# Minibinder substitutions against a YwqK family antitoxin

The target is the toxin-antitoxin system YwqK family antitoxin from Bacteroidales.

Target sequence: MKRLTLLLLLVPFLSGAQNNVTEKNGLYLDSNGKPFTGTYQEYFENGQVKSQMEIVQGLLNGQVKVYFPSGELNEIRSYIKGEKSGRWETWNAQGVKVAEANFLNGKKNGKWYVWDEKGTLRYDMTYRMGEKSGTWIIYNDKGLETSRKEY

Starting binder: MSEKQKYFEKKFEELMKYYDENGSIPEEIAEKYVKLVFKNAKELDPEFAADFLAFLLQPERMKKLQ

Structure prediction before any mutation:
Amino acid sequence: MKRLTLLLLLVPFLSGAQNNVTEKNGLYLDSNGKPFTGTYQEYFENGQVKSQMEIVQGLLNGQVKVYFPSGELNEIRSYIKGEKSGRWETWNAQGVKVAEANFLNGKKNGKWYVWDEKGTLRYDMTYRMGEKSGTWIIYNDKGLETSRKEY
Amino acid sequence: MSEKQKYFEKKFEELMKYYDENGSIPEEIAEKYVKLVFKNAKELDPEFAADFLAFLLQPERMKKLQ
């Protein structure tokens, strides 16, 4: 009896990728209720990876990758000890990069870009510790500057 | 605050509420507003436009981290 139940499922598609991890109030816990360290994955109904998260001591730390249901990369996010940090990138389902954001210690910091669906740069912005900074430039759909503002 | 800015602010709030209630934004609606933001870019506060575009392109995340 016992062998059968446990072995059923040696569920081979999940055994290597599945973690007994629960999220409670922003903290990822292992099966013993302790802060989890490792890679955690979530899945679409079709079994494909929806997101892959690097976790250290229960907090996001490293990269989070998010996918479209069709399997294309949608987003890469970076965290340090649960705080947004580093470069954040977004692509559309056709593989065109449409956004880049930068954070430091949970705050907007560095260059922020937005491209349209054709890959033309439309916004070139800068933040410094959450505040607008530097020269902000808006472009038209031909990539020509149409306005700018200094912060 | 321009009339365009107020219009888009209201739409951002409405779409955030829709996302909270339904768990997703229909792709056609997100694409529509991405294009409208680009079309009206000169009349919008750049930080607002960036936040709205980020939401429209990444709605599944907007709720969870503070």

All structures and outcomes here are computed rather than measured, with each effect judged by comparing predicted interfaces.

## D45Q

What happens when the binder's loop residue D45 becomes a neutral glutamine?

Result: The prediction is essentially unchanged, and the starting design remains the running best. The start has no reliably modelled position on the target, and Q45 finds no consistent partner there.

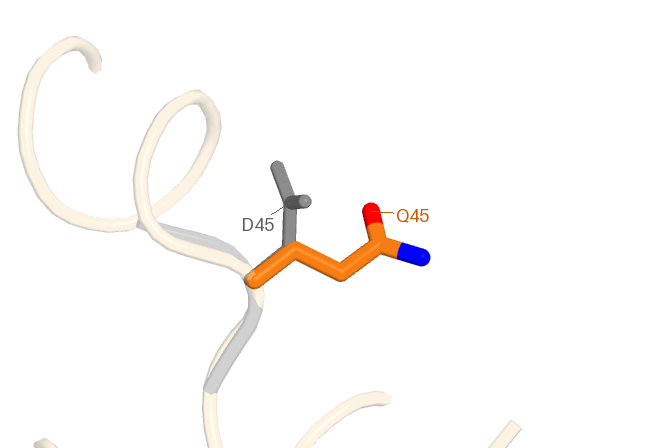
D45Q, with the old binder laid onto the new pose, the old side chain gray and the new one orange; target residues, blue in close-ups, are too distant to appear. Throughout, dashed lines are the polar contacts of just the one model drawn; some don't hold up in repeat predictions, and the text doesn't count them.

## V37M

Does a longer, more flexible side chain at V37, in the binder's second helix, make a difference?

Result: The mutant scores about level with the start and is set aside. Neither version can be placed on the target with confidence, so there are no contacts to interpret.

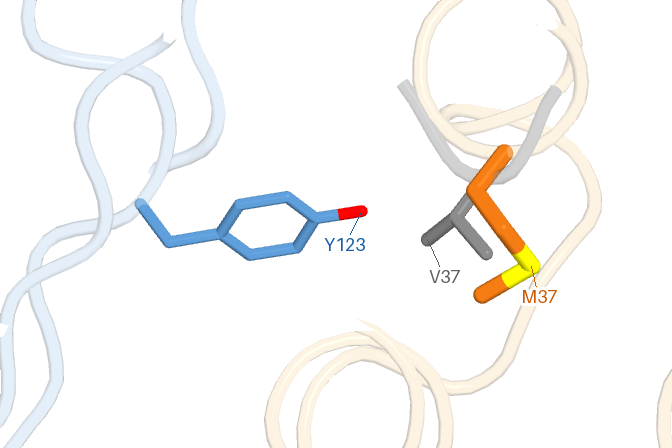
V37M, shown with target Y123.

## D45K and E47K

What if two binder acids, D45 in the loop and E47 in the third helix, both become lysine?

Result: The pair comes out behind in the prediction and is dropped. The binder's placement stays uncertain, so contacts cannot explain the decline, and neither charge reversal can be singled out.

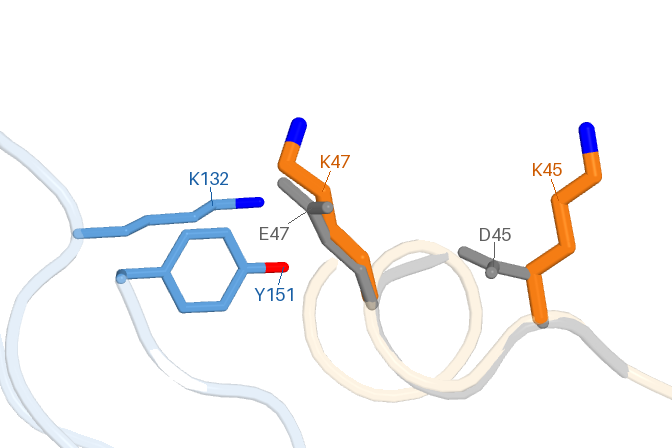
D45K and E47K near target K132 and Y151, with the old binder laid onto the new pose.

## R61A

How does the binder fare with its loop residue R61 trimmed to alanine?

Result: It is predicted to bind about as well as the start, which stays the running best. Removing the long, positive side chain does not by itself produce a well-defined complex.

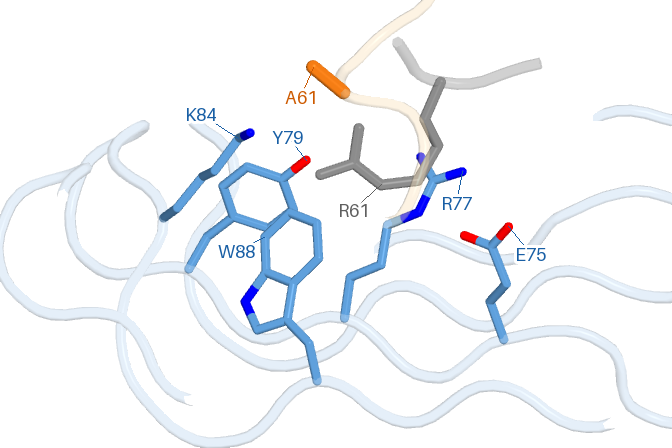
R61A, with target E75, R77, Y79, K84 and W88.

## Q58F and R61L

What follows when the binder's polar loop residues Q58 and R61 become phenylalanine and leucine?

Result: The modelled interaction gets far stronger, and this mutant becomes the running best. The binder now takes a definite position. Its F58 lies against target E75, R77, W88, E89 and T90. Its L61 nestles among target W88, A101, F103 and W112, with a backbone hydrogen bond to target K84.

Both side chains probably help by burying nonpolar surface around target W88. Their shares cannot be separated, though R61A suggests that losing the arginine is not enough.

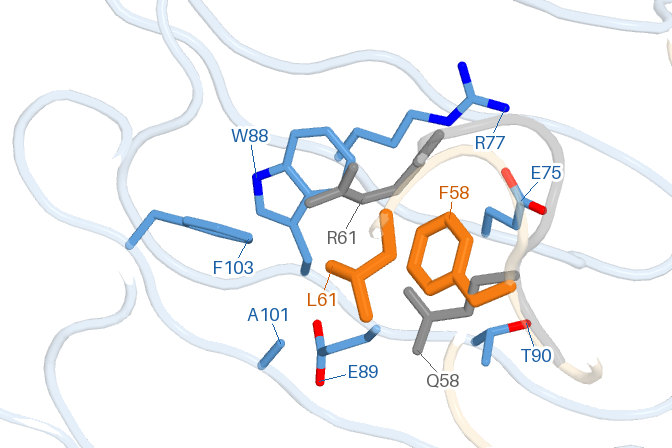
Q58F and R61L with target E75, R77, W88, E89, T90, A101 and F103, the old binder laid onto the new pose.

## A41M and E47V

What is the effect of methionine at A41 in the binder's second helix, together with valine at E47 in the third?

Result: This mutant is far inferior by the score. M41 makes fuller contact with target Y123 than alanine does. However, binder E47 has a salt bridge to target K132, a hydrogen bond to Y127 and contact with W136, while valine merely rests against K132. Losing those polar bonds may outweigh the added packing, though neither substitution is tested alone.

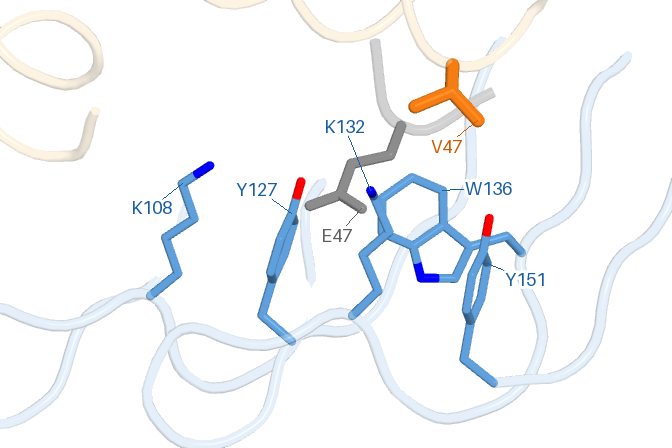
E47V, with target K108, Y127, K132, W136 and Y151.

## E60R

How does reversing the charge of binder loop residue E60 play out?

Result: The mutant is predicted to bind worse. E60 lies along target R77 and makes a backbone hydrogen bond to target K84. Arginine stays beside R77, where the like charges probably repel, and the backbone bonds to K84 from binder positions 60 and 61 both disappear.

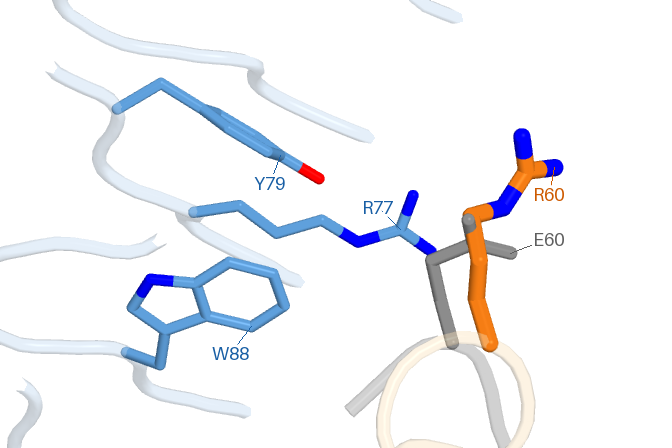
E60R, with target R77, Y79 and W88.

## F38L and E60G

What if the binder's F38, in the second helix, becomes leucine while E60 becomes glycine?

Result: The modelled interaction gets weaker. L38 keeps the phenylalanine's target neighbours, D116, R122 and Y123, and adds a backbone hydrogen bond to R122. G60, however, lets go of target R77 and K84, and the binder shifts. The lost ring, a looser loop or both could be responsible.

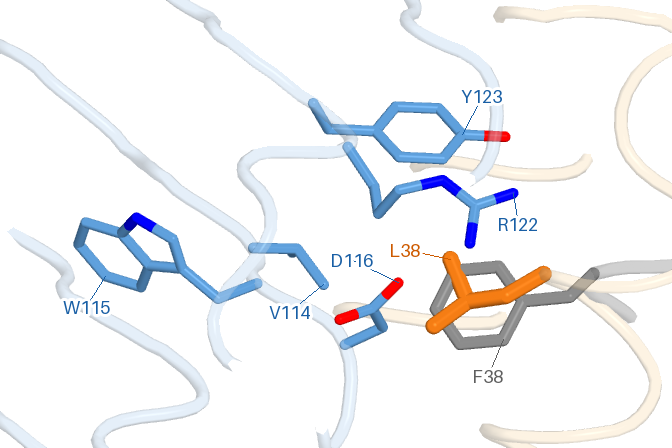
F38L, with target V114, W115, D116, R122 and Y123.

## F38D and E60D

And if those same two binder positions both become aspartate?

Result: The mutant falls far behind the running best in the prediction. The binder sits differently, with D38 forming a salt bridge to target R122 but also approaching the negative target D141. The ring's contacts with target D116 and Y123 are gone, and D60 has no lasting partner despite keeping its charge. The new salt bridge apparently cannot cover these losses.

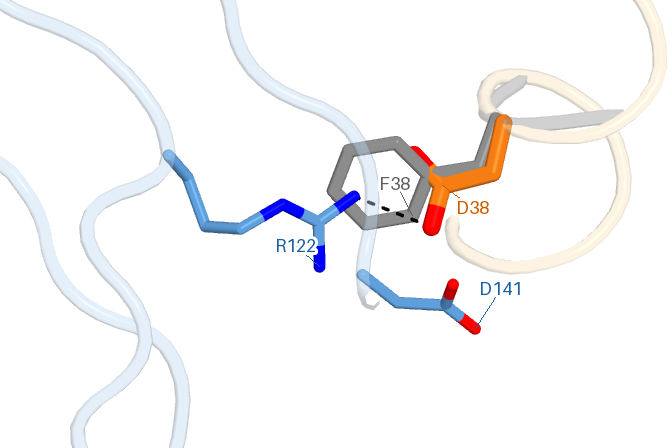
F38D with target R122 and D141, the old binder laid onto the new pose.

## F38E

What does glutamate at binder position 38 do as a single substitution?

Result: Predicted binding is much worse, and the complex loses its defined arrangement. Phenylalanine normally covers target D116, R122 and Y123. Glutamate offers much less nonpolar surface and would bring negative charge toward D116, either of which could unsettle the interface.

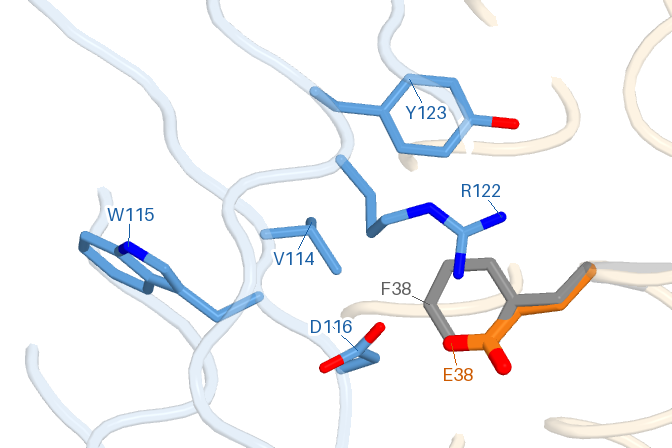
F38E laid onto the earlier design's pose, with target V114, W115, D116, R122 and Y123.

## A49V and L57V

How does the binder's third helix respond to valine at both A49 and L57?

Result: By the score, the mutant is greatly inferior, and it can no longer be placed reliably. In the running best, A49 meets target Y123 and L57 meets target V98. Valine might crowd the first site or fall short of the second, and its branched shape suits helices poorly, but the cause is unresolved.

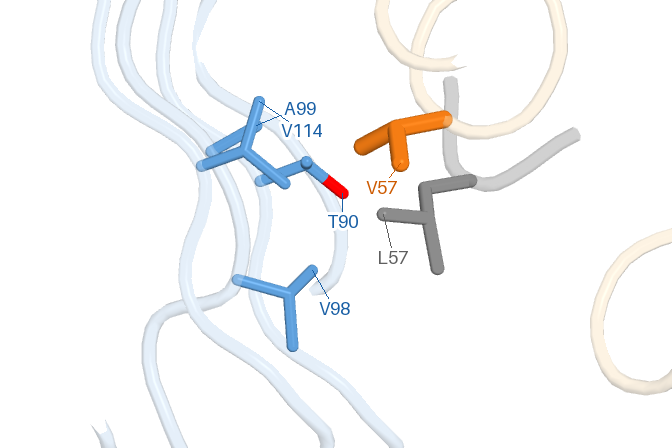
L57V, with target T90, V98, A99 and V114.

## E60W

What comes of putting a large aromatic side chain at binder E60?

Result: The modelled interaction becomes much weaker. W60 leans on target W88 but gives up the R77 contact and the backbone bond to K84. Contacts also change further away, with binder L53 and L57 leaving target V114 and V98 while others form. As with E60R, glutamate seems the better match for this spot beside an arginine.

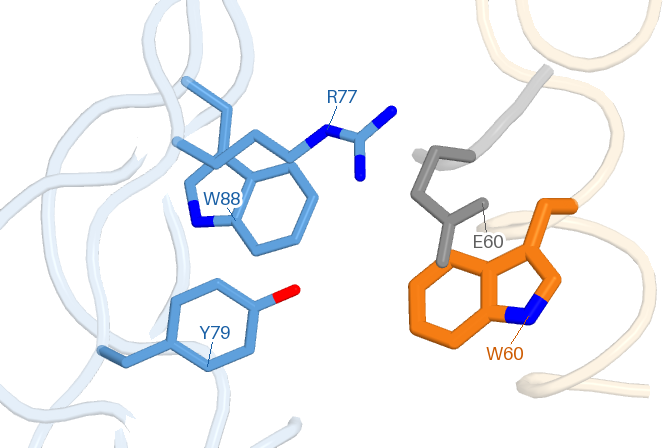
E60W, with target R77, Y79 and W88.

## F38I

How does isoleucine, another hydrophobic residue, compare with the binder's F38?

Result: It comes out far behind in the prediction. I38 retains contact with target R122 but loses D116 and Y123, and binder A50 also parts from Y123. Hydrophobicity alone appears insufficient. Every mutant that replaces F38 fares worse, consistent with a site that prefers a broad, flat ring.

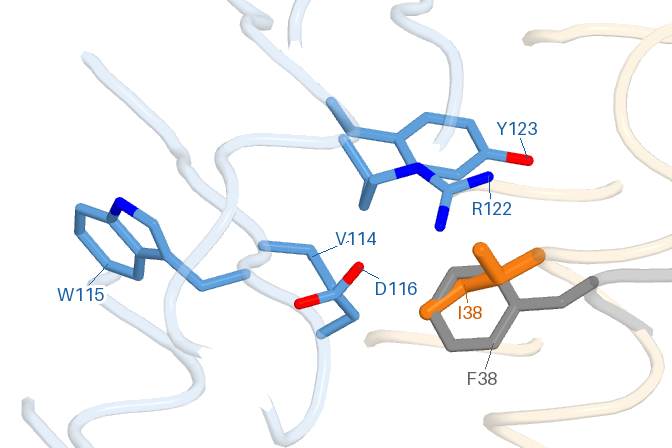
F38I, with target V114, W115, D116, R122 and Y123.

## A49G and D51E

What happens when A49 shrinks to glycine and D51 lengthens to glutamate in the binder's third helix?

Result: The mutant is predicted to bind better, and both substitutions join the running best. The local contacts do not explain this: G49 only grazes target Y123, and E51 brushes target K108 where D51 has a salt bridge.

Elsewhere, binder F38 reaches target V114, and binder E60 gains a salt bridge to target R77 and contact with W88, although binder L61 leaves target W112. A small resettling may account for the gain, which cannot be assigned to either substitution.

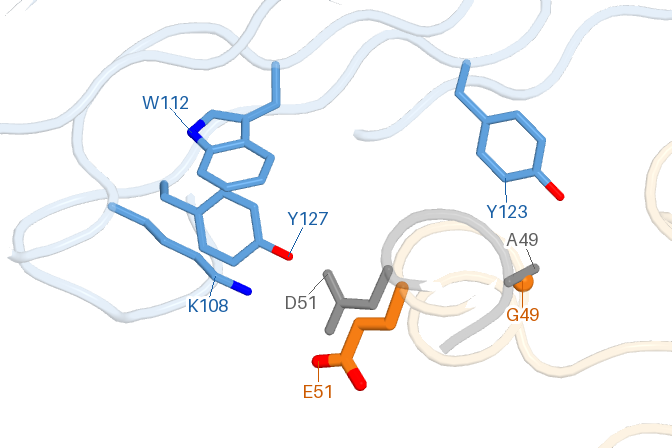
A49G and D51E, with target K108, W112, Y123 and Y127.

## A50V and K63E

Where does the binder stand with valine at helical A50 and glutamate at loop residue K63?

Result: It lands far behind in the prediction, with no dependable placement. A50 fits against target Y123 and M125, where valine may be too bulky. K63 has a backbone hydrogen bond to target K84, which glutamate could in principle keep, but either substitution may be the cause.

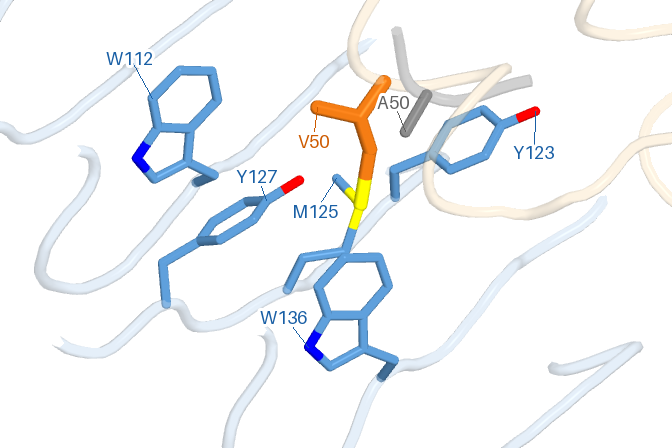
A50V, with target W112, Y123, M125, Y127 and W136.

## L61E

What does a negative charge do in place of the binder's L61?

Result: The modelled interaction weakens sharply. E61 forms a salt bridge with target K84 and still touches W88 and F103, but loses A101 and the backbone bond to K84. The binder shifts, and its F58 comes away from target E75, R77 and W88. This largely aromatic patch seems to want a sizeable nonpolar residue, which glutamate, arginine and alanine all fail to supply.

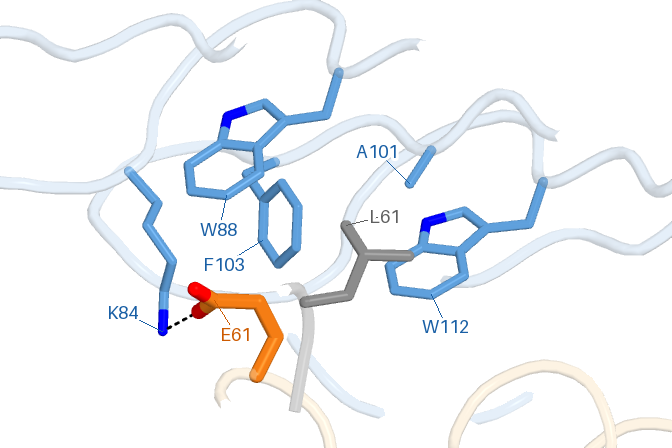
L61E, with target K84, W88, A101, F103 and W112.

## L65E

What about the same exchange at L65, near the binder's C-terminus?

Result: The score barely moves, and the running best keeps its leucine. L65 rests on target Y79 and E83, whereas E65 lies against target K84. The tail appears able to trade partners at little cost.

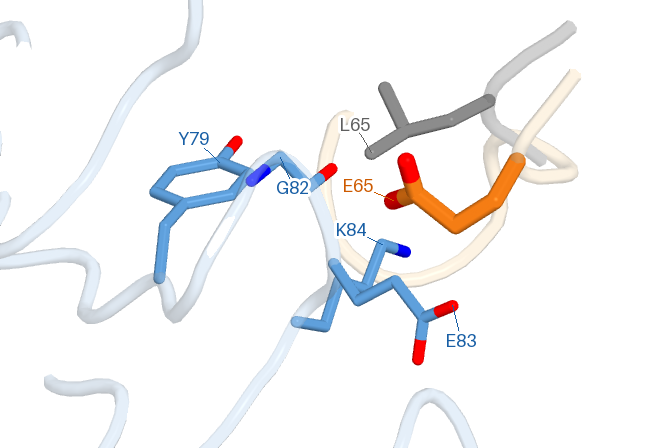
L65E, with target Y79, G82, E83 and K84.

## P46I

How does isoleucine fare in place of P46, at the start of the binder's third helix?

Result: This mutant is superior by the score and becomes the running best. Proline touches only target I138, while isoleucine also reaches W136 and R148. Next door, binder E47 exchanges its salt bridge with target K132 for one with K149, leaves W136 and gains a hydrogen bond to Y151. The broader hydrophobic contact and the rearranged polar bonds may both contribute.

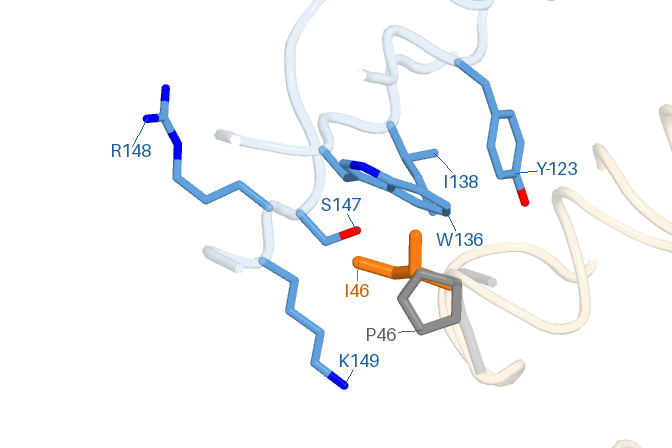
P46I, with target Y123, W136, I138, S147, R148 and K149.

## F58Y

Does adding a hydroxyl to the ring of binder F58 change anything?

Result: The mutant is predicted to bind worse, so phenylalanine stays. Y58 keeps the contacts with target E75, W88, E89 and T90 and adds a hydrogen bond to the backbone of target I76, so the contacts alone do not explain the decline. Possibly, stripping water from the hydroxyl costs more than the bond returns.

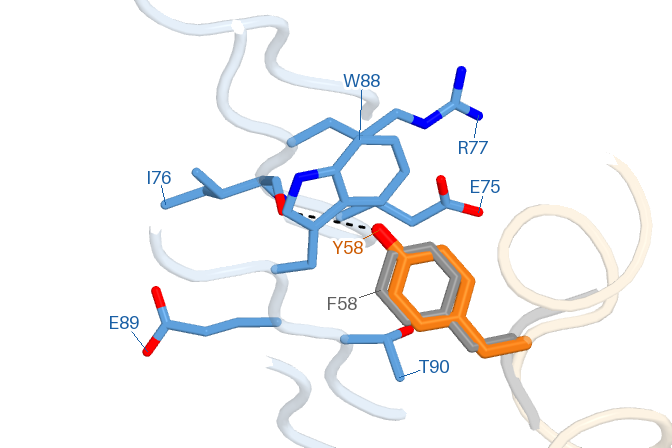
F58Y, with target E75, I76, R77, W88, E89 and T90.

## The final design: P46I, A49G, D51E, Q58F and R61L

The best design overall carries these five substitutions. It comes out far ahead of the start in the prediction and has a confidently modelled interface.

Final binder: MSEKQKYFEKKFEELMKYYDENGSIPEEIAEKYVKLVFKNAKELDIEFGAEFLAFLLFPELMKKLQ

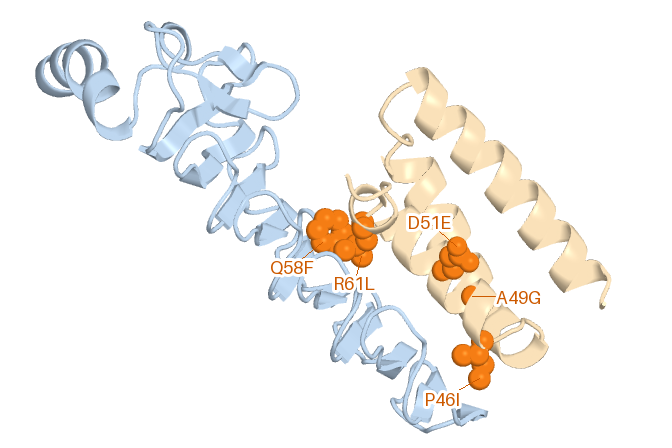
The whole final complex, with the target pale blue, the binder pale orange and the side chains that differ from the start as orange spheres.

## What does this target want from a binder?

The predictions favor hydrophobic side chains spread across the target's strands. Binder F58 and L61, which together bring the largest gain, cover the area around target W88. Binder F38 lays an aromatic ring against target V114, D116, R122 and Y123, and binder I46 meets target W136 and I138. In the third helix, a small A50 and the leucines L53 and L57 cover target Y123, M125 and V98, though none is tested alone.

Around these contacts, the predictions favor glutamates facing basic residues: binder E60 by target R77 and, less certainly, binder E47 by target K132 and K149. Binder positions 60, 61 and 63 also hold target K84 through backbone hydrogen bonds. G49 and E51 are supported only as a pair, while position 65 accepts leucine or glutamate.

The binder changes to avoid are acids at 38 or 61, isoleucine at 38, arginine or tryptophan at 60, and tyrosine at 58. Valines in the third helix are also suspect, though they appear only in double mutants. In these models, a new salt bridge or hydrogen bond does not make up for disturbing a well-fitted nonpolar side chain.